The target is a bacterial type II toxin-antitoxin system toxin of the RelE/ParE family.

Target sequence: MSYTIVYYSEAVQEEIRALPATLLARYFCLTDRMEEYGANLGYPHTEAFGDGLFELRLKGVEGIARVFYCTLVGKRIVMLHGFVKKSPKTPPKERRIAEARMKEIKNANSR

Starting nanobody (both chains are numbered sequentially): DVQLQASGGGSVQAGGSLRLSCVASQNIFGLFYAGWYRQVPGSQRERVALIVKGVAYYAGSVEGRFTISRDNAKNSIYLQMNNLKPEDSAVYYCRAFFPTGYWGQGTQVTVSS

This is the structural model for those sequences.
Amino acid sequence: MSYTIVYYSEAVQEEIRALPATLLARYFCLTDRMEEYGANLGYPHTEAFGDGLFELRLKGVEGIARVFYCTLVGKRIVMLHGFVKKSPKTPPKERRIAEARMKEIKNANSR
Amino acid sequence: DVQLQASGGGSVQAGGSLRLSCVASQNIFGLFYAGWYRQVPGSQRERVALIVKGVAYYAGSVEGRFTISRDNAKNSIYLQMNNLKPEDSAVYYCRAFFPTGYWGQGTQVTVSS
Repeated sequence: MSYTIVYYSEAVQEEIRALPATLLARYFCLTDRMEEYGANLGYPHTEAFGDGLFELRLKGVEGIARVFYCTLVGKRIVMLHGFVKKSPKTPPKERRIAEARMKEIKNANSR
Repeated sequence: DVQLQASGGGSVQAGGSLRLSCVASQNIFGLFYAGWYRQVPGSQRERVALIVKGVAYYAGSVEGRFTISRDNAKNSIYLQMNNLKPEDSAVYYCRAFFPTGYWGQGTQVTVSS
């Protein structure tokens, strides 16, 4: 209970709520661990990209999904972008969305 | 904000049954994202059961013995616990998700051998 999961926007919440049931259940399993242990759960659950950007890896019977997130001061973990994966490699567009949102949230919180 | 109240705990002999209830002060269980957790003193909180989009998921240690259900009319979720074992003894908590999780007060379950 040391860390808090927050969402960049209501739209991001809807993105994550739209995930298939098994992937969403896995999401809750992993965010429970993040609340206790922090943003970096390690392989195979998370990947760190530097600059505080992370990717949550979801795998289940319905397929594969990813959720990008970042860390903020005050033990906050901000969910930035969730999507169902359609190819082996994450399209650069998805990462660019997450990076833009991270920049916005960090700028808002530095002021 | 949202108030969650868990109840139905108590003492029971091994092999017995209990039914836990969790009532919300607002209709948050109609959002289909809720669960039951348990904690033994000195240990981390363990997720026992989860209901997501009407589908139930269980910890391996309780699968086949526990059943989570929801009653939207009563703004409640339940945990039916059958064939209880001493290792099921813990404080049980209910939780709702989104936008940020809400936790209920715990209810003690004690299973004697």

All structures and binding outcomes here are computational predictions, and none has been measured.

## Candidate 1: V52S

The binder's V52, in CDR2, lay against L24, A25 and F28 on a target helix. With serine, predicted binding was sharply reduced, and no reliable pose emerged. A small polar side chain probably could not cover this hydrophobic patch.

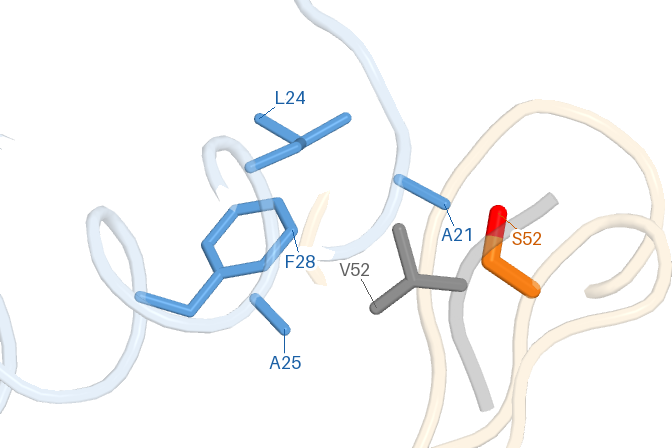
V52S laid onto the parent's pose near target A21, L24, A25 and F28, with the old side chain gray, the new one orange and target residues blue. In every panel, a dashed line is a polar contact in that particular model; some don't hold up in repeat predictions, and the text doesn't count them.

## Candidate 2: Y33V

In CDR1, Y33 contacted target R17, L24 and F28. Valine was predicted to be tolerated, with no clear gain. It still reached L24 and F28, while the binder's F32 took over the R17 contact, so the aromatic ring seemed dispensable. Tyrosine was kept.

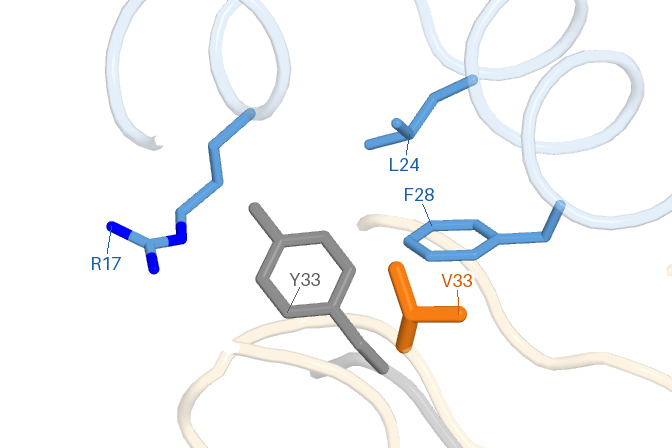
Y33V with target R17, L24 and F28.

## Candidate 3: L50I

CDR2's L50 rested on target A25 and F28. The modelled interface deteriorated severely with isoleucine, leaving no dependable pose. These isomers differ in where they branch, so shape probably mattered as well as hydrophobicity.

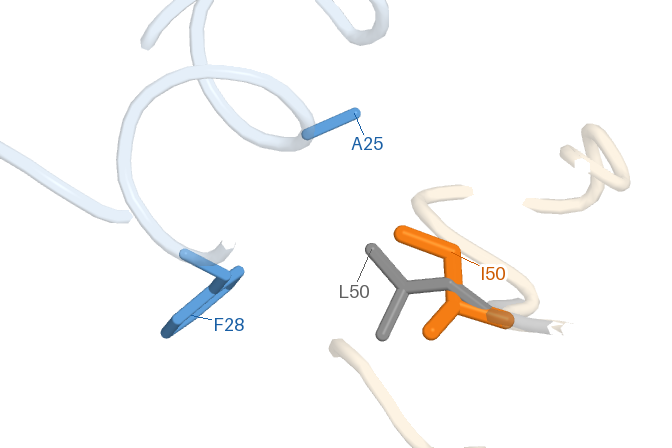
L50I with target A25 and F28.

## Candidate 4: P99L

P99, in CDR3, only grazed target Y7 and Q13. Predicted affinity increased with leucine, and this became the parent sequence. The pose shifted: L99 touched target E10, and its backbone hydrogen-bonded to Q13 and to the backbone of Y7, on a target strand. The binder's G30 and L31 also gained backbone hydrogen bonds to target R17. Proline lacks an amide hydrogen, so replacing it plausibly allowed the strand pairing.

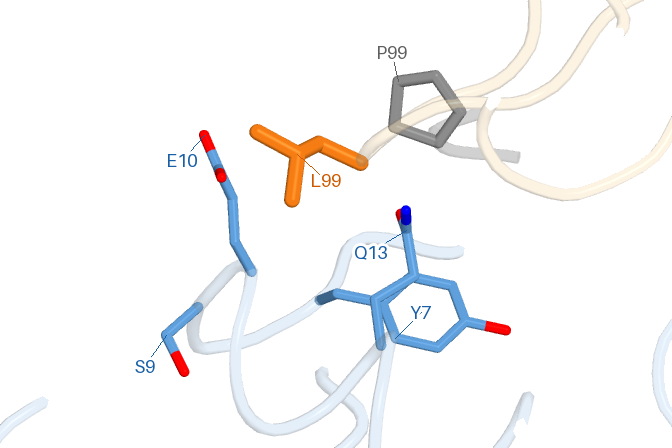
P99L with target Y7, S9, E10 and Q13.

## Candidate 5: L99T

The binder's L99 now linked CDR3 to target Y7, E10 and Q13. Threonine was predicted to be highly damaging, and gave no convincing pose. It has an amide hydrogen too, which suggested that leucine's side chain also contributed.

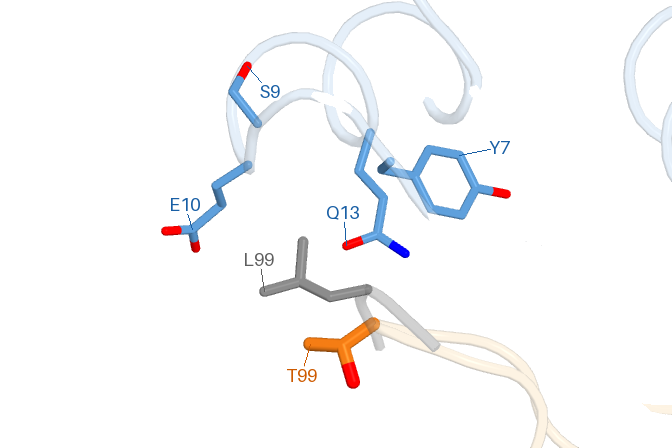
L99T with target Y7, S9, E10 and Q13.

## Candidate 6: F98Y

Next door in CDR3, F98 leaned against target E10 and Q13. Predicted binding was improved by tyrosine, which entered the parent sequence. The ring kept both contacts and gained a hydrogen bond to E10, probably because the added hydroxyl suited the nearby carboxylate.

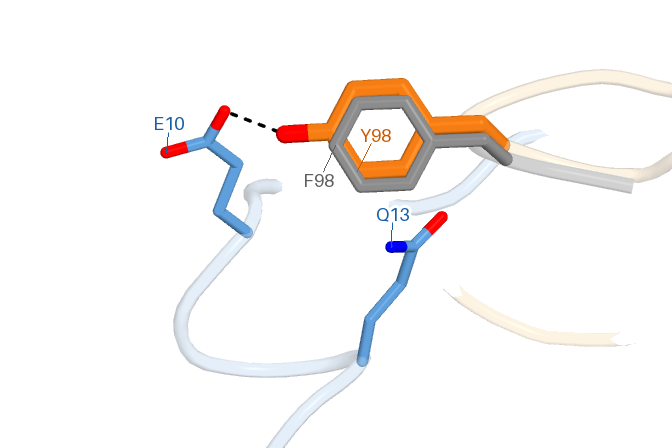
F98Y with target E10 and Q13.

## Candidate 7: F32Q

CDR1's F32 sat among target Y7, Q13, R17 and F28. The glutamine variant was predicted to bind far worse. It made no lasting target contact, the pose moved, and the binder's R47 and L50 lost touch with F28. The ring had apparently anchored the arrangement.

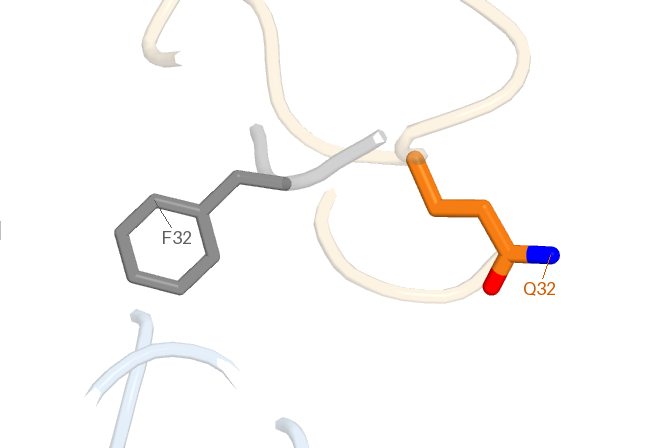
F32Q, with the old binder laid onto the new pose and no target residue close enough to draw.

## Candidate 8: L99G

In the parent sequence, L99 contacted target S9, E10 and Q13 and paired with the Y7 backbone. Predicted affinity decreased steeply with glycine. Only its backbone hydrogen bond to Q13 remained, suggesting that the loop needed a side chain to hold it against the strand.

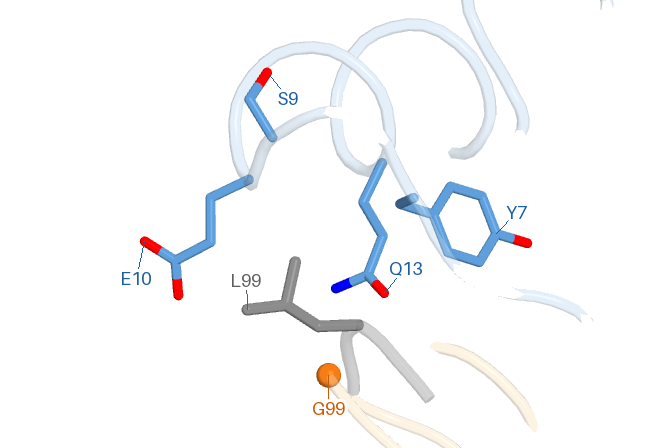
L99G with target Y7, S9, E10 and Q13.

## Candidate 9: L99F

The same leucine, lying along target S9, E10 and Q13, was exchanged for phenylalanine. Predicted binding was greatly reduced. The ring touched target Y7, S9 and E10, and the Q13 hydrogen bond survived, but the backbone pairing with Y7 disappeared. Extra bulk may have pushed the chains out of alignment.

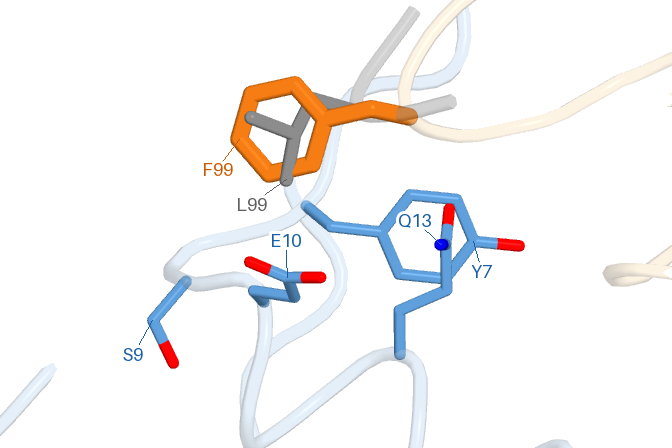
L99F with target Y7, S9, E10 and Q13.

## Candidate 10: L99V

Valine next replaced L99 at its site beside target Y7, S9, E10 and Q13. The modelled interface deteriorated badly. Like glycine, valine kept only the Q13 hydrogen bond. Taken together, the variants implied that leucine's particular length and shape supported the pairing with Y7.

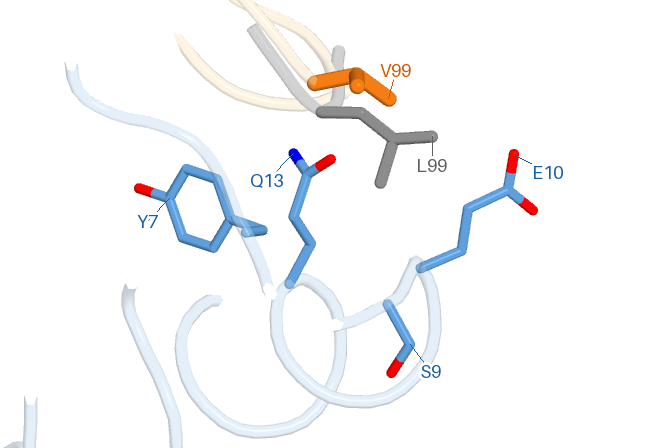
L99V with target Y7, S9, E10 and Q13.

## Candidate 11: Y98K

The binder's Y98 touched target E10 and Q13 and hydrogen-bonded to E10. Lysine was predicted to be very damaging, with no trustworthy pose. Although its charge complements glutamate, a flexible chain probably could not replace the flat surface shared by phenylalanine and tyrosine.

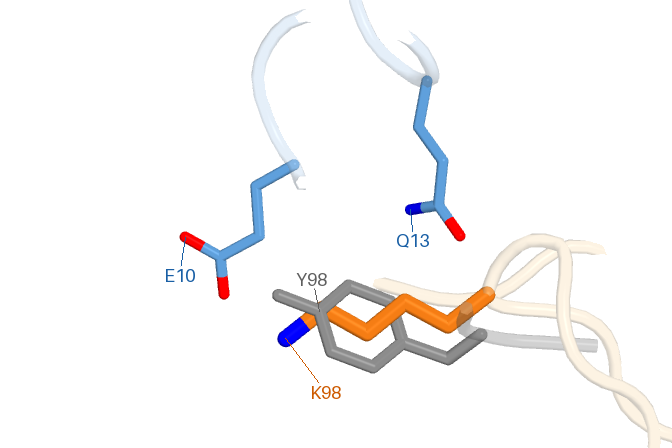
Y98K laid onto the parent's pose near target E10 and Q13.

## Candidate 12: R95S

At the base of CDR3, R95 formed a salt bridge with target E35. With serine, predicted affinity fell drastically and no credible pose was found. Serine likely lacked both the reach and the charge to engage this acidic patch.

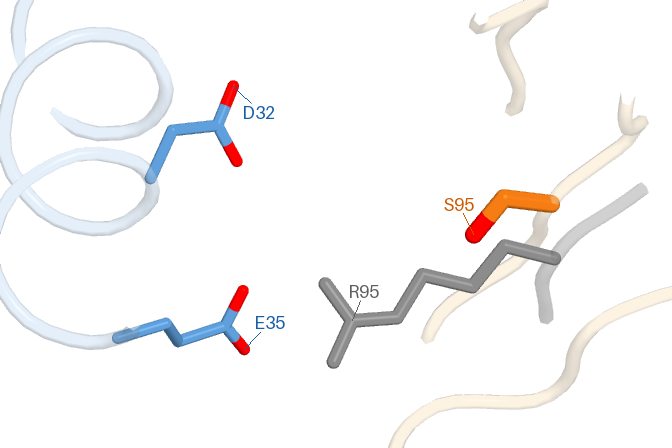
R95S with target D32 and E35.

## Candidate 13: L31G

CDR1's L31 hydrogen-bonded to target R17 through its backbone. Glycine was predicted to be advantageous and was carried forward. G31 itself only brushed R17, but the binder's F32 reached target I16, and its K53 gained target A21 and the A18 backbone, while some other contacts lapsed. Removing leucine may have let the loops settle more favorably.

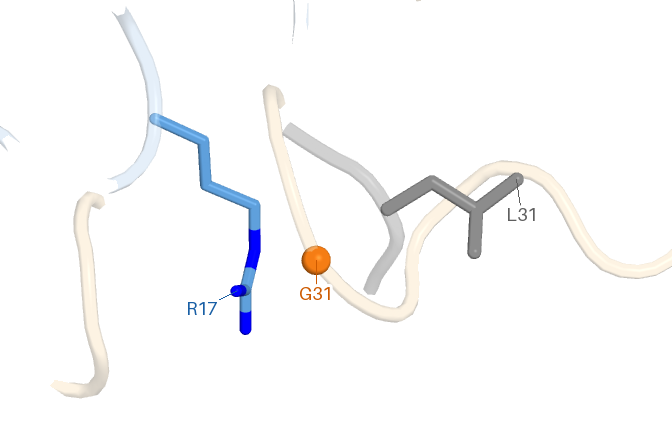
L31G near target R17, with the old binder laid onto the new pose.

## Candidate 14: K53W

In CDR2, K53 hydrogen-bonded to the backbone of target R17, A18 and L19 and lay against A21 and L24. The tryptophan variant was predicted to bind worse. Its ring rested on R17 without making those bonds. Lysine's amino group probably suited the carbonyls exposed at the end of this target helix.

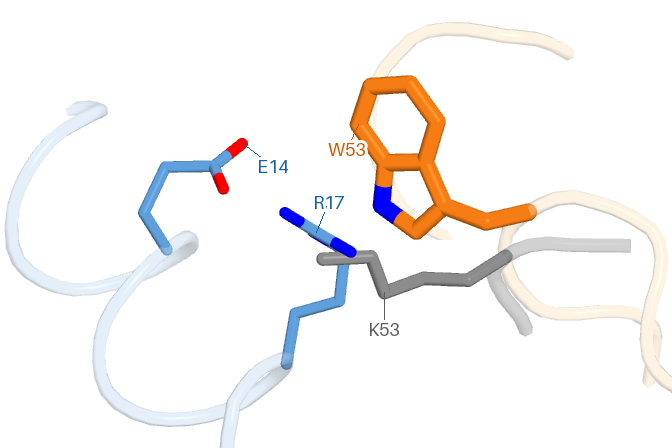
K53W near target E14 and R17, with the old binder laid onto the new pose.

## Candidate 15: F97I

CDR3's F97 contacted target Y7. The modelled interface improved with isoleucine, which joined the parent sequence. I97 kept Y7 and also reached target F28, so a compact aliphatic side chain may have fitted better between these rings.

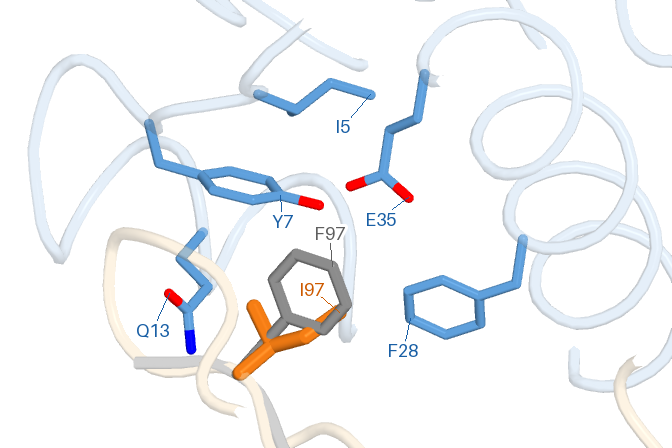
F97I with target I5, Y7, Q13, F28 and E35.

## Candidate 16: Y33W

By this stage, the binder's Y33 touched only target F28. Tryptophan reduced predicted binding. It spread across target Y7, Q13, I16, R17, Y27 and F28, but the binder's F32 lost Y7, Q13 and I16, and its K53 came close to the similarly charged target R17. The larger ring seemed to gain contacts at its neighbor's expense.

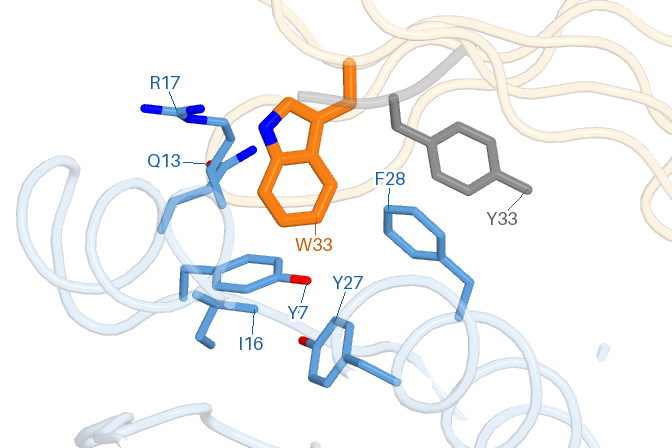
Y33W with target Y7, Q13, I16, R17, Y27 and F28.

## Candidate 17: Y33D

Aspartate then replaced the same tyrosine, which rested on target F28. Predicted affinity decreased sharply, and no reliable pose remained. Since valine had been tolerated earlier, the likely cost was placing a charge against a hydrophobic surface.

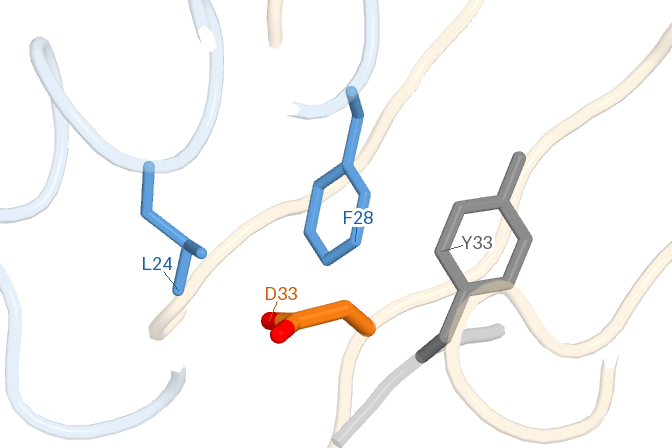
Y33D with target L24 and F28.

## Candidate 18: Y57F

CDR2's Y57 lay against target A25. Predicted binding was essentially unchanged with phenylalanine. The contact persisted, suggesting that the hydroxyl added little in this pose. The parent sequence kept tyrosine.

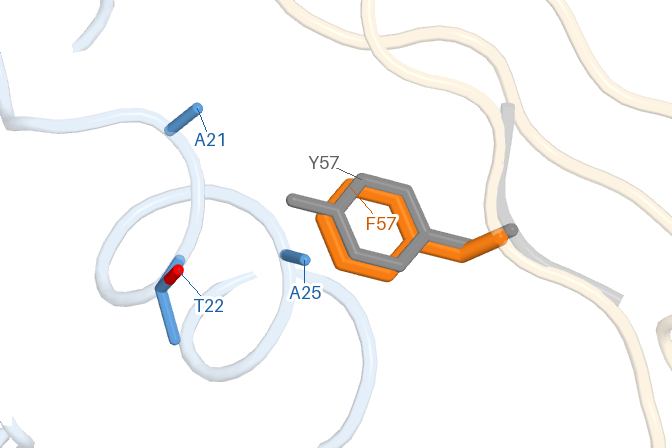
Y57F with target A21, T22 and A25.

## Candidate 19: G31N

G31, in CDR1, made only glancing contact with target R17. Asparagine was predicted to be tolerated without benefit, and was not adopted. It too only skimmed R17, so the earlier gain probably owed more to losing leucine than to anything unique to glycine.

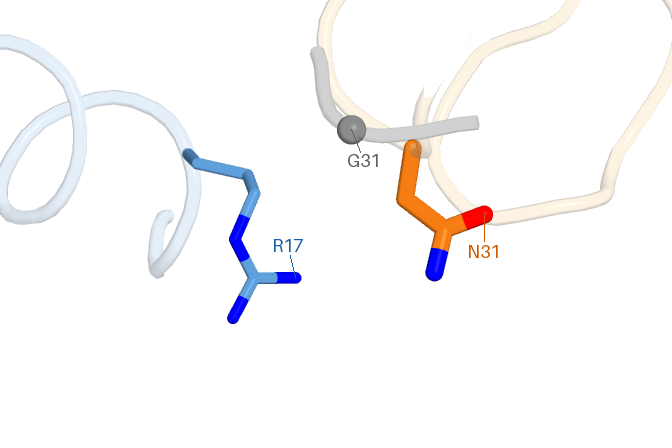
G31N with target R17.

## What the target wants from a binder

The best design was candidate 15, which carried L31G, F97I, F98Y and P99L and was predicted to bind far better than the starting nanobody.

Final sequence: DVQLQASGGGSVQAGGSLRLSCVASQNIFGGFYAGWYRQVPGSQRERVALIVKGVAYYAGSVEGRFTISRDNAKNSIYLQMNNLKPEDSAVYYCRAIYLTGYWGQGTQVTVSS

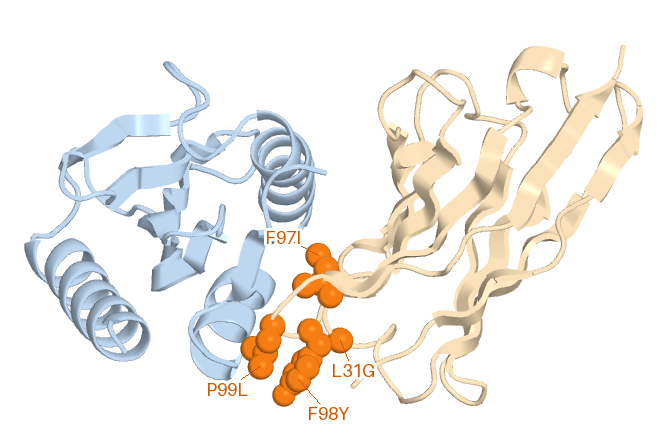
The final complex, with the target pale blue, the binder pale orange and side chains that differ from the start as orange spheres.

The predictions favored hydrophobic cover around target F28, supplied by the binder's F32, Y33, L50, V52 and I97. They called for an aromatic ring at 32, leucine at 50, valine at 52 and isoleucine over phenylalanine at 97. Position 33 accepted tyrosine or, in the starting design, valine.

Along the target strand and adjacent helix, the predictions favored leucine at binder position 99, pairing with the target's Y7 backbone, and tyrosine at 98, hydrogen-bonding to target E10. They also favored the binder's K53 against the target's R17 and L19 backbone, and its R95 against target D32 and E35. The binder's framework residues Y37, Q44 and R47 engaged target D32 or E36 in the model, but were never varied. Binder position 31 preferred glycine or asparagine to leucine, and 57 took either tyrosine or phenylalanine.

The predictions argued against small polar or charged side chains on the hydrophobic patch, tryptophan at 33 or 53, lysine at 98, and loss of the arginine at 95. At 50 and 99, even the closely related hydrophobic replacements tried were strongly disfavored.